A leucine at the very end of the target chain, just after a lysine and an arginine, was the most distinctive residue of this site, because a terminal residue offers a free carboxylate as well as its side chain. The target was a DUF4154 domain-containing protein from Holophagaceae, and the binder was a nanobody. Every structure and outcome described here was computed from a model of the interface, and none was measured.

Target sequence: MRFTRFALPCLLSVLPLAGGELPVEAQAKFIKILAISAGSPGRLACNDPAVMAQLAKMGFTHDPAAKVAWAANEGEVRSLKAPGRLIICGKLELLMAGGSAAIVDESGKPSIYLSMLNLSNTGVTLSDAVLKIAKRL

Starting nanobody: EVQLVESGGGLVQAGESLRLSCAASGSTLKISEMGWYRQPPGKQREGVAAILSSGRTIYAESVKGRFAISKANAKNTVYLQMNSLRPEDTAVYYCKVKVGDVDYWGQGTQVTVSS

Backbone model:
């Protein structure tokens, strides 16, 4: 007989706190929805190779001058900031740093959060469909 | 109509603590989110801390580990405990509450941290 009964600790320590990140494929689907809503179909500024690879499958091209950008961290939120640019993030905390929208995993379900303060500062208008499904912060 | 009463601001020395309070009142309040924002001199208003409808708290990186947001649901009150204050924390602090789809803002309380 064996004693393989000690394999439980890993499962108990995995909690998605502080606005967990979506898998990159799901992330890209919501980035596409937001980019189209913002009037930037097929184009965004994105320096994350994994995210960009998924978006390329959906017909998106990296454009450093696009109206929409993906920021992976606080430094990118600041460096990608530009007049009229919507900044999409994968963490809620980045909305505090100036991100316009965050796409997060909430208890196994994807959610879109909008910082209404930061969104208004961009002057970007999102579609009514997005505004209805997004949570406003 | 929702009314917000902020208190607890003032002048303190660097390293000291302050506790801000914001009490929301009005008929039939169903507050989904509560938060604290600040406007430093000459800068845009920025986020400090929030409690989301899920109960999750989020913080600006610059205050994480020093500030703590909490609430007393029975009182419709949100608090901001500010420890280890720095001169760069000097700002007008605003509370915000969300009722339905509408944001309500307090009139602000000044926090000044001298070196």
């Amino acid at each position: 007989m064996r004693f393989t009964r000690f394999a439980l600790p890993c499962l108990l320590s995995v909690l998605p706190l502080a606005g967990g990140e979506l898998p990159v494929e799901a992330q890209a689907k919501f980035i596409k929805i937001l980019a189209i809503s913002a009037g930037s179909p097929g184009r965004l500024a994105c320096n994350d190779p994994a995210v960009m690879a998924q978006l390329a499958k959906m017909g998106f091209t990296h454009d450093p001058a696009a109206k929409v950008a993906w920021a992976a961290n606080e430094g990118e939120v600041r460096s990608l900031k530009a007049p009229g640019r919507l900044i999409i993030c994968g963490k809620l905390e980045l909305l505090m740093a100036g991100g316009s929208a965050a796409i997060v995993d909430e208890s196994g379900k994807p959610s879109i959060y909008l910082s209404m303060l930061n969104l208004s500062n961009t002057g970007v208008t999102l579609s009514d469909a997005v505004l209805k499904i997004a949570k406003r912060l | 109509e929702v009314q917000l009463v902020e208190s607890g601001g003032g002048l303190v020395q660097a390293g000291e603590s302050l506790r801000l309070s914001c009490a929301a009142s009005g008929s039939t309040l169903k507050i989904s989110e509560m938060g604290w924002y600040r406007q430093p001199p000459g800068k845009q208003r920025e986020g400090v801390a929030a409690i989301l409808s899920s109960g999750r708290t989020i913080y600006a990186e610059s205050v994480k580990g020093r500030f703590a947001i909490s609430k007393a649901n029975a009182k419709n009150t949100v608090y901001l405990q500010m420890n280890s204050l720095r001169p760069e924390d000097t700002a007008v602090y605003y509370c915000k509450v969300k009722v339905g789809d509408v944001d309500y803002w307090g009139q602000g309380t000044q926090v000044t941290v001298s070196s």

Residues are numbered sequentially along each chain, not by an antibody scheme. In the starting model, the binder's framework residues Tyr37 and Arg45 rested against target Leu117. In the binder's second complementarity-determining region (CDR2), Arg56 lay against target Leu92, and Ile58 against both Leu92 and Met96. Binder Ala60, in the framework, also met target Met96. Each variant carried one or more swaps and was compared with the parent, meaning the best design up to that point.

Lys96Trp, in the binder's CDR3, made the modelled interaction weaker. The lysine had only grazed target Leu137, and with tryptophan the nanobody could not be placed reliably, so there were no new contacts to inspect. A light contact can look like an invitation to add bulk, but a rigid indole may not have fitted where a slender, flexible chain did. The swap also removed a positive charge near the target's C-terminus.

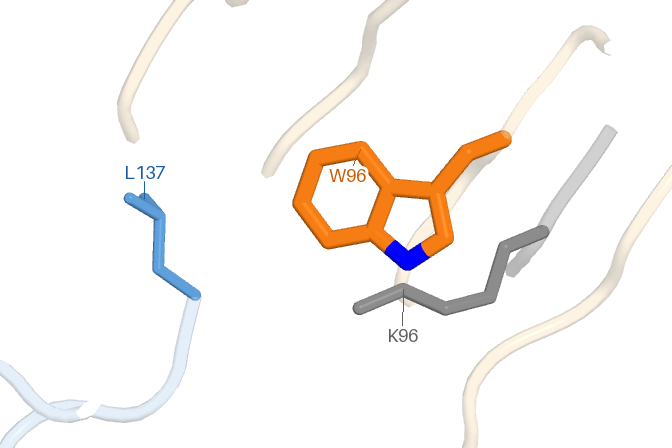
Binder swap Lys96Trp beside target Leu137, with the old side chain in gray, the new one in orange and the target in blue. These views use one predicted model apiece and draw its polar contacts as dashes; some don't hold up in repeat predictions, and the text doesn't count them.

Ser54Arg+Ile58Asp+Tyr59Phe, all in CDR2, brought a large predicted loss. In the parent, binder Ser54 had no consistent partner, Tyr59 brushed target Glu93 and Met96, and Ile58 sat against Leu92 and Met96. The variant had no dependable binding arrangement. Aspartate was the natural suspect, since it would put a negative charge against hydrophobic side chains and close to target Glu93, but with three simultaneous swaps the blame could not be assigned.

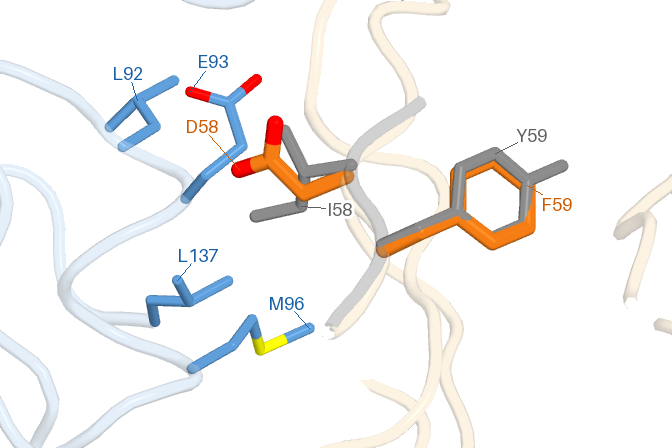
Ile58Asp+Tyr59Phe, laid onto the parent's pose, with target Leu92, Glu93, Met96 and Leu137.

Leu52Lys, also in CDR2, was predicted to destabilize the complex severely. The leucine had made only glancing contact with target Leu92 and Leu137, yet its replacement left the model unsure where the binder belonged. A charged group pays a price for giving up its surrounding water, and two leucines would offer nothing in return. That cost may explain why a lightly engaged position was so sensitive.

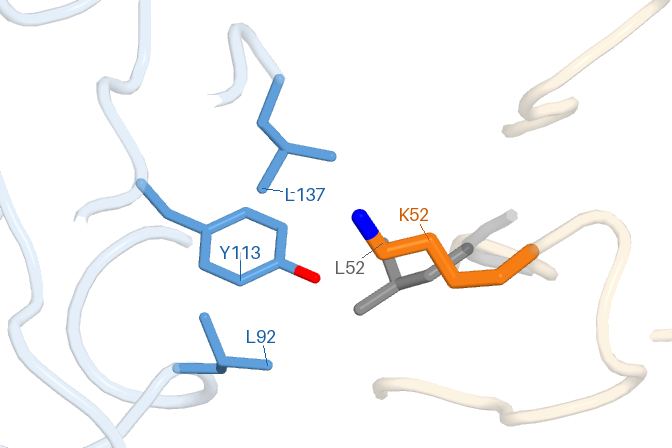
Leu52Lys, superimposed on the parent's pose, with target Leu92, Tyr113 and Leu137.

With Arg56Leu in CDR2, predicted affinity was essentially unchanged, and the parent was retained. The arginine had leaned on target Leu92, whereas the shorter leucine found no lasting partner. That contact apparently contributed little in the starting design. Placing a hydrophobic residue near a hydrophobic patch does not ensure that the two will meet.

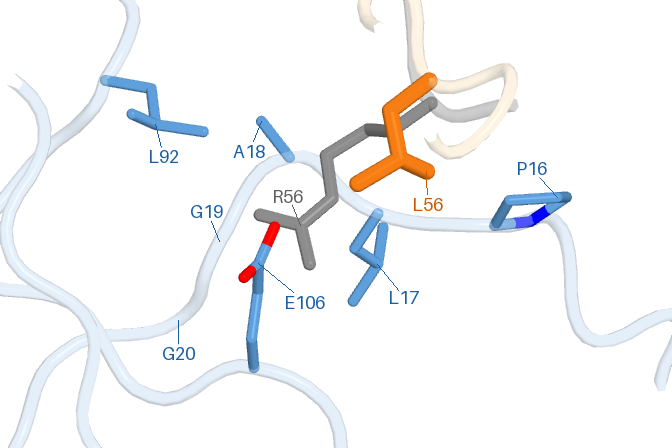
Arg56Leu with target Leu92, Glu106 and the stretch from Pro16 to Gly20.

Ile58Trp was expected to hurt binding badly. Binder Ile58 had covered target Leu92 and Met96, and the tryptophan variant gave no trustworthy docked structure. Both side chains are hydrophobic, so the result pointed to size or shape: the space against this target helix probably could not take a broad double ring.

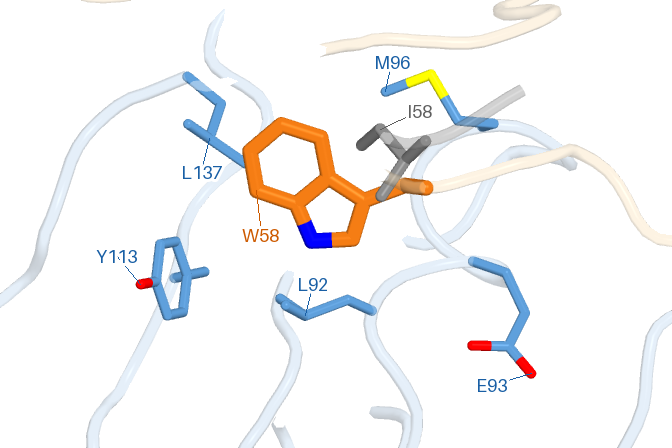
Ile58Trp among target Leu92, Glu93, Met96, Tyr113 and Leu137.

Ile58Pro, at the same CDR2 position, lowered predicted affinity. The isoleucine's fit against target Leu92 and Met96 again gave way to an uncertain placement. Excess bulk was an unlikely cause here. Proline restricts the backbone and lacks an amide hydrogen, so it may have distorted the segment that presented this side chain to the target.

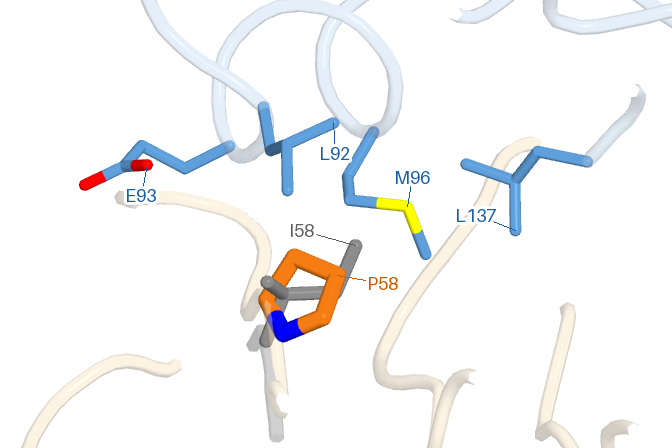
Ile58Pro facing target Leu92, Glu93, Met96 and Leu137.

Lys98Thr, in CDR3, made the modelled interaction stronger, and this variant became the parent. The lysine had scarcely reached target Arg136, while the threonine settled against it. Hydrogen bonds also appeared elsewhere: from binder Arg56 to the backbone of target Gly19, from binder Lys96 to the backbone of target Leu137, and between the backbone of binder Asp101 and target Arg136. Replacing a long, positive side chain beside an arginine plausibly relieved repulsion and let the surfaces close together. The effects of a single swap can extend well beyond its neighbors.

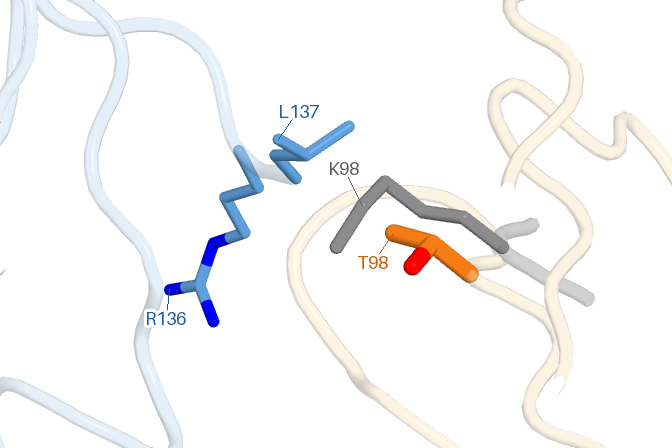
Lys98Thr next to target Arg136 and Leu137.

Ala50Arg+Arg56Lys+Ile58Leu, in CDR2 of the new parent, gave a much lower predicted affinity. Binder Ala50 had lightly touched target Met96 and Leu137. Binder Arg56 had combined its hydrogen bond to Gly19 with packing against Leu92 and a salt bridge to Glu93, and Ile58 had nestled among target Leu92, Glu93, Met96 and Leu137. The variant could not be positioned with any certainty. Arginine in place of a tiny alanine was the most drastic change, but the two conservative swaps altered reach and branching, and their effects could not be separated from it.

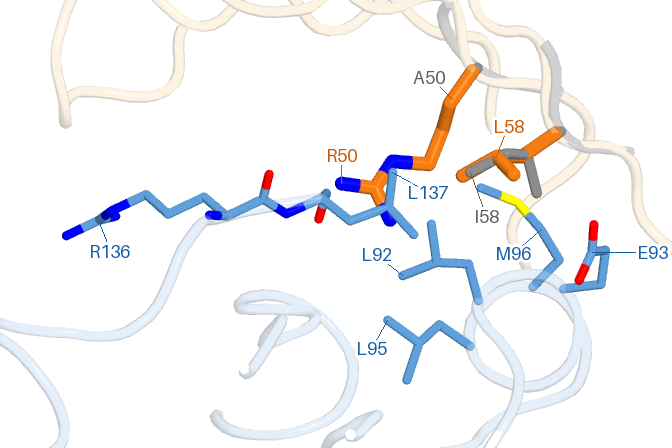
Ala50Arg+Ile58Leu, overlaid on the parent's pose, with target Leu92, Glu93, Leu95, Met96, Arg136 and Leu137.

Leu52Arg weakened the modelled interaction greatly. In this parent, binder Leu52 lay against target Tyr113. The arginine kept that packing and added a hydrogen bond to the tyrosine, while binder Arg56 lost its bond to the backbone of target Gly19. This exchange alone hardly explained so large a loss. Together with the earlier lysine, it suggested that a long, positive side chain was poorly accommodated here, even when it found a polar partner.

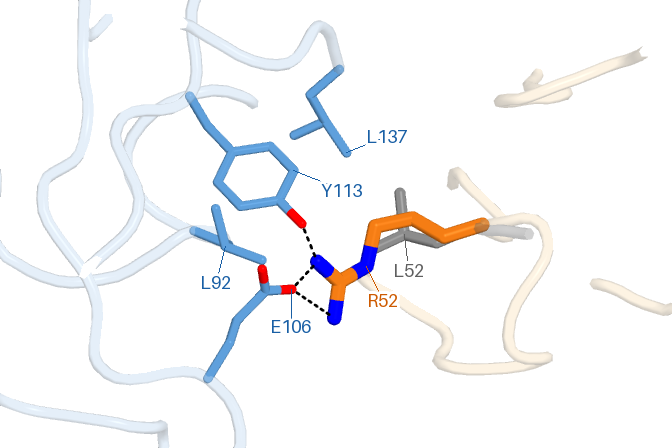
Leu52Arg with target Leu92, Glu106, Tyr113 and Leu137.

Asp103Glu, in CDR3, was predicted to stabilize the complex and was carried forward alongside Lys98Thr. The aspartate had only skimmed target Met116 and Arg136, whereas the glutamate packed against Met116. An extra methylene group preserved the charge and probably supplied the necessary reach. The hydrogen bond between the backbone of binder Asp101 and target Arg136 disappeared, so the improvement did not depend on keeping every existing contact.

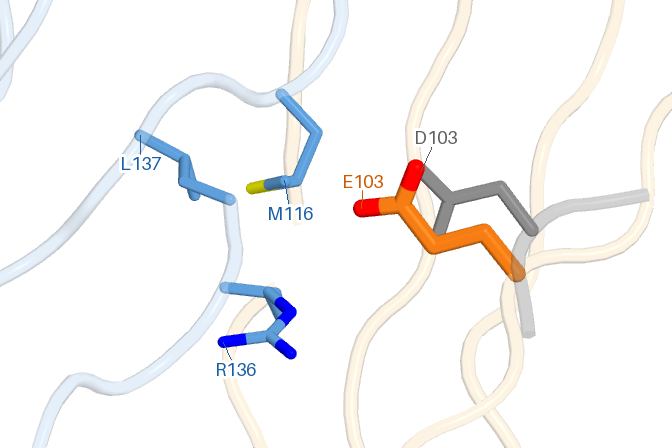
Asp103Glu near target Met116, Arg136 and Leu137.

Asp101Ser, also in CDR3, produced neither a predicted gain nor a loss, and the parent stayed as it was. Both side chains made only marginal contact with target Arg136. An aspartate near an arginine can suggest an important charge pair, but this charge appeared dispensable.

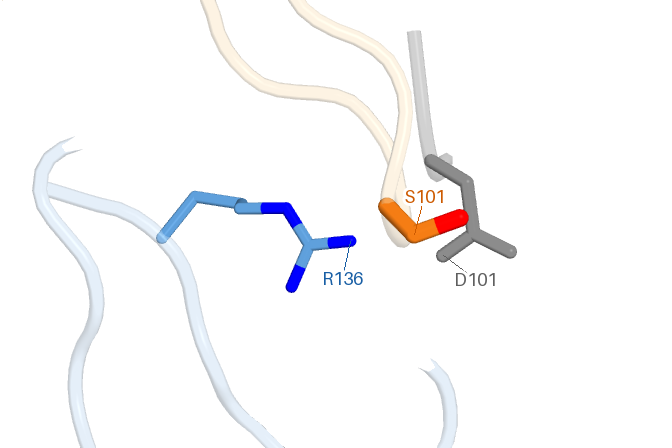
Asp101Ser beside target Arg136.

Thr28Ser+Ile58Val+Asp101Ser raised predicted affinity, and all three swaps passed into the parent. Binder position 28, in CDR1, had no regular target contact before or after, and position 101 still just brushed Arg136. At position 58, valine kept the packing against target Leu92, Glu93 and Met96 but gave up Leu137. Valine retains isoleucine's branching with one carbon fewer, which may have eased a tight fit. Asp101Ser had been neutral alone, but neither of the other swaps was tested separately, so the gain belonged to the combination.

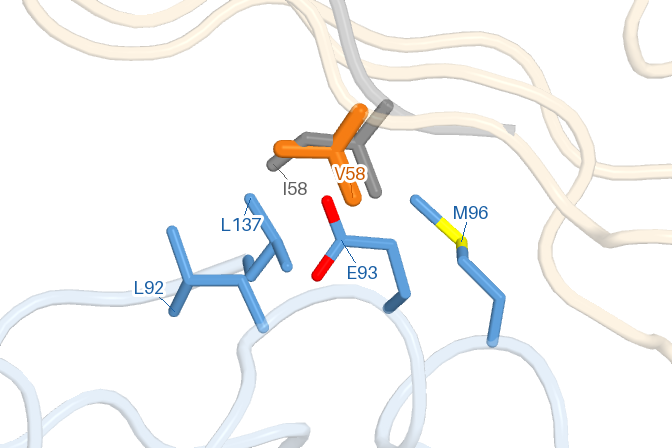
Ile58Val with target Leu92, Glu93, Met96 and Leu137.

Glu33Val, in CDR1, left the modelled interaction about as strong as before and was not adopted. The glutamate had been at the fringe of target Tyr113, Lys135 and Arg136, and the valine was similarly peripheral to Arg136 and Leu137. Neither charge nor hydrophobicity seemed to count for much with such slight contact.

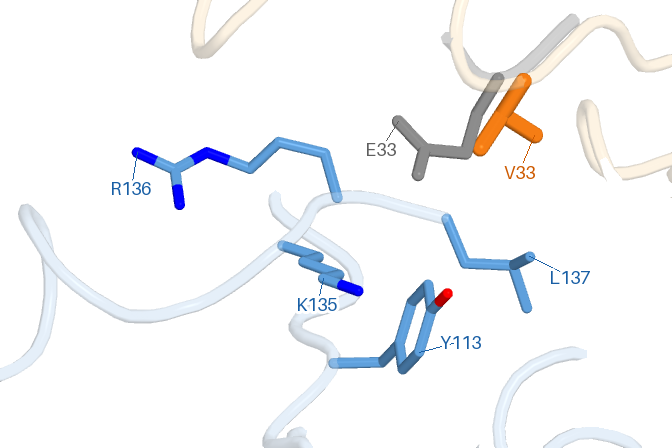
Glu33Val near target Tyr113, Lys135, Arg136 and Leu137.

Ser101Asp, which restored the original CDR3 residue, made no appreciable difference to predicted affinity, so serine remained. Either residue only grazed target Arg136. Binder Glu103, which by now also rested against that arginine, lost this contact in the variant without an evident penalty. The reversal supported the view that serine had contributed little to the earlier triple swap.

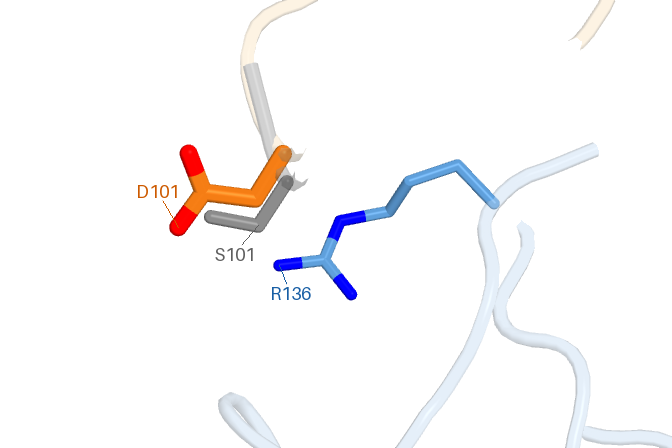
Ser101Asp alongside target Arg136.

Ser101Gln was expected neither to help nor to hurt, and the parent was kept. Where serine had hardly met target Arg136, glutamine formed a hydrogen bond to it, and also lay against target Lys132 and bonded to its backbone. The richer contacts did not account for the flat result. Exposed hydrogen bonds often just replace bonds to water, and immobilizing a flexible side chain may have cancelled any remaining benefit.

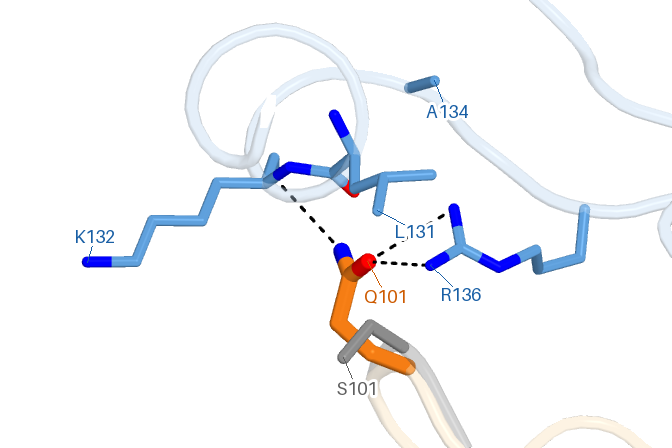
Ser101Gln with target Leu131, Lys132, Ala134 and Arg136.

Glu33Val+Val58Asn+Ser101Thr led to a large predicted loss. Binder Val33 again only skirted target Arg136 and Leu137. Binder Thr101 gained packing against Arg136, and binder Glu61 against target Glu74, but Asn58 held on to Leu92 alone, losing Glu93 and Met96. Since Glu33Val had been neutral and position 101 tolerant, a polar amide on the hydrophobic patch was the likeliest cause, although no variant isolated it.

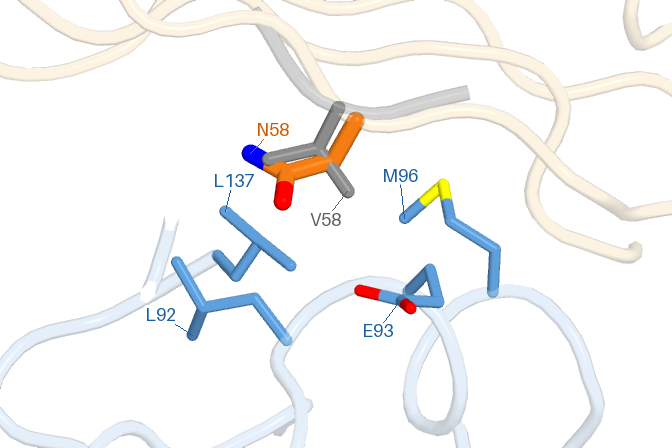
Val58Asn opposite target Leu92, Glu93, Met96 and Leu137.

The best design overall was Thr28Ser+Ile58Val+Lys98Thr+Asp101Ser+Asp103Glu. Its predicted affinity was much higher than that of the starting nanobody, and its interface was modelled with confidence.

Final nanobody: EVQLVESGGGLVQAGESLRLSCAASGSSLKISEMGWYRQPPGKQREGVAAILSSGRTVYAESVKGRFAISKANAKNTVYLQMNSLRPEDTAVYYCKVTVGSVEYWGQGTQVTVSS

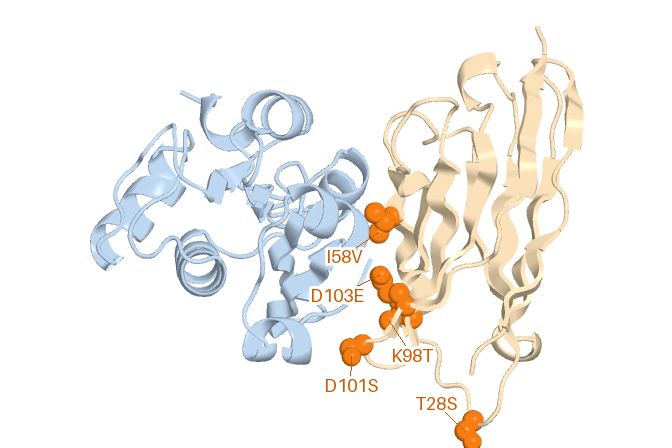
The whole final complex, with the target in pale blue, the binder in pale orange and the side chains that differ from the start as orange spheres.

The predictions favored a binder that engaged both the target's C-terminal tail and the helix bearing Leu92, Glu93 and Met96. At the tail, binder Tyr37 and Lys96 formed hydrogen bonds to the backbone of Leu137, and the small Ala50 packed against that residue. The clearest single improvements were a short, uncharged threonine at binder position 98, against target Arg136, and a glutamate at 103, long enough to reach Met116 and Arg136. At the helix, the favored design had a compact, branched, hydrophobic residue at binder position 58, with Arg56 lying against target Leu92 and pairing with Glu93. Binder Leu52 on target Tyr113 and binder Arg45 on target Leu117 completed the interface.

The predictions argued against lysine or arginine at binder position 52, tryptophan at 58 or 96, and proline at 58. Less directly, from combined swaps, they also argued against polar residues at 58 and arginine at 50. Binder positions 33 and 101 accepted the single swaps tried without benefit, so the models favored attention to size, shape and charge at the closely packed positions over extra hydrogen bonds at the rim.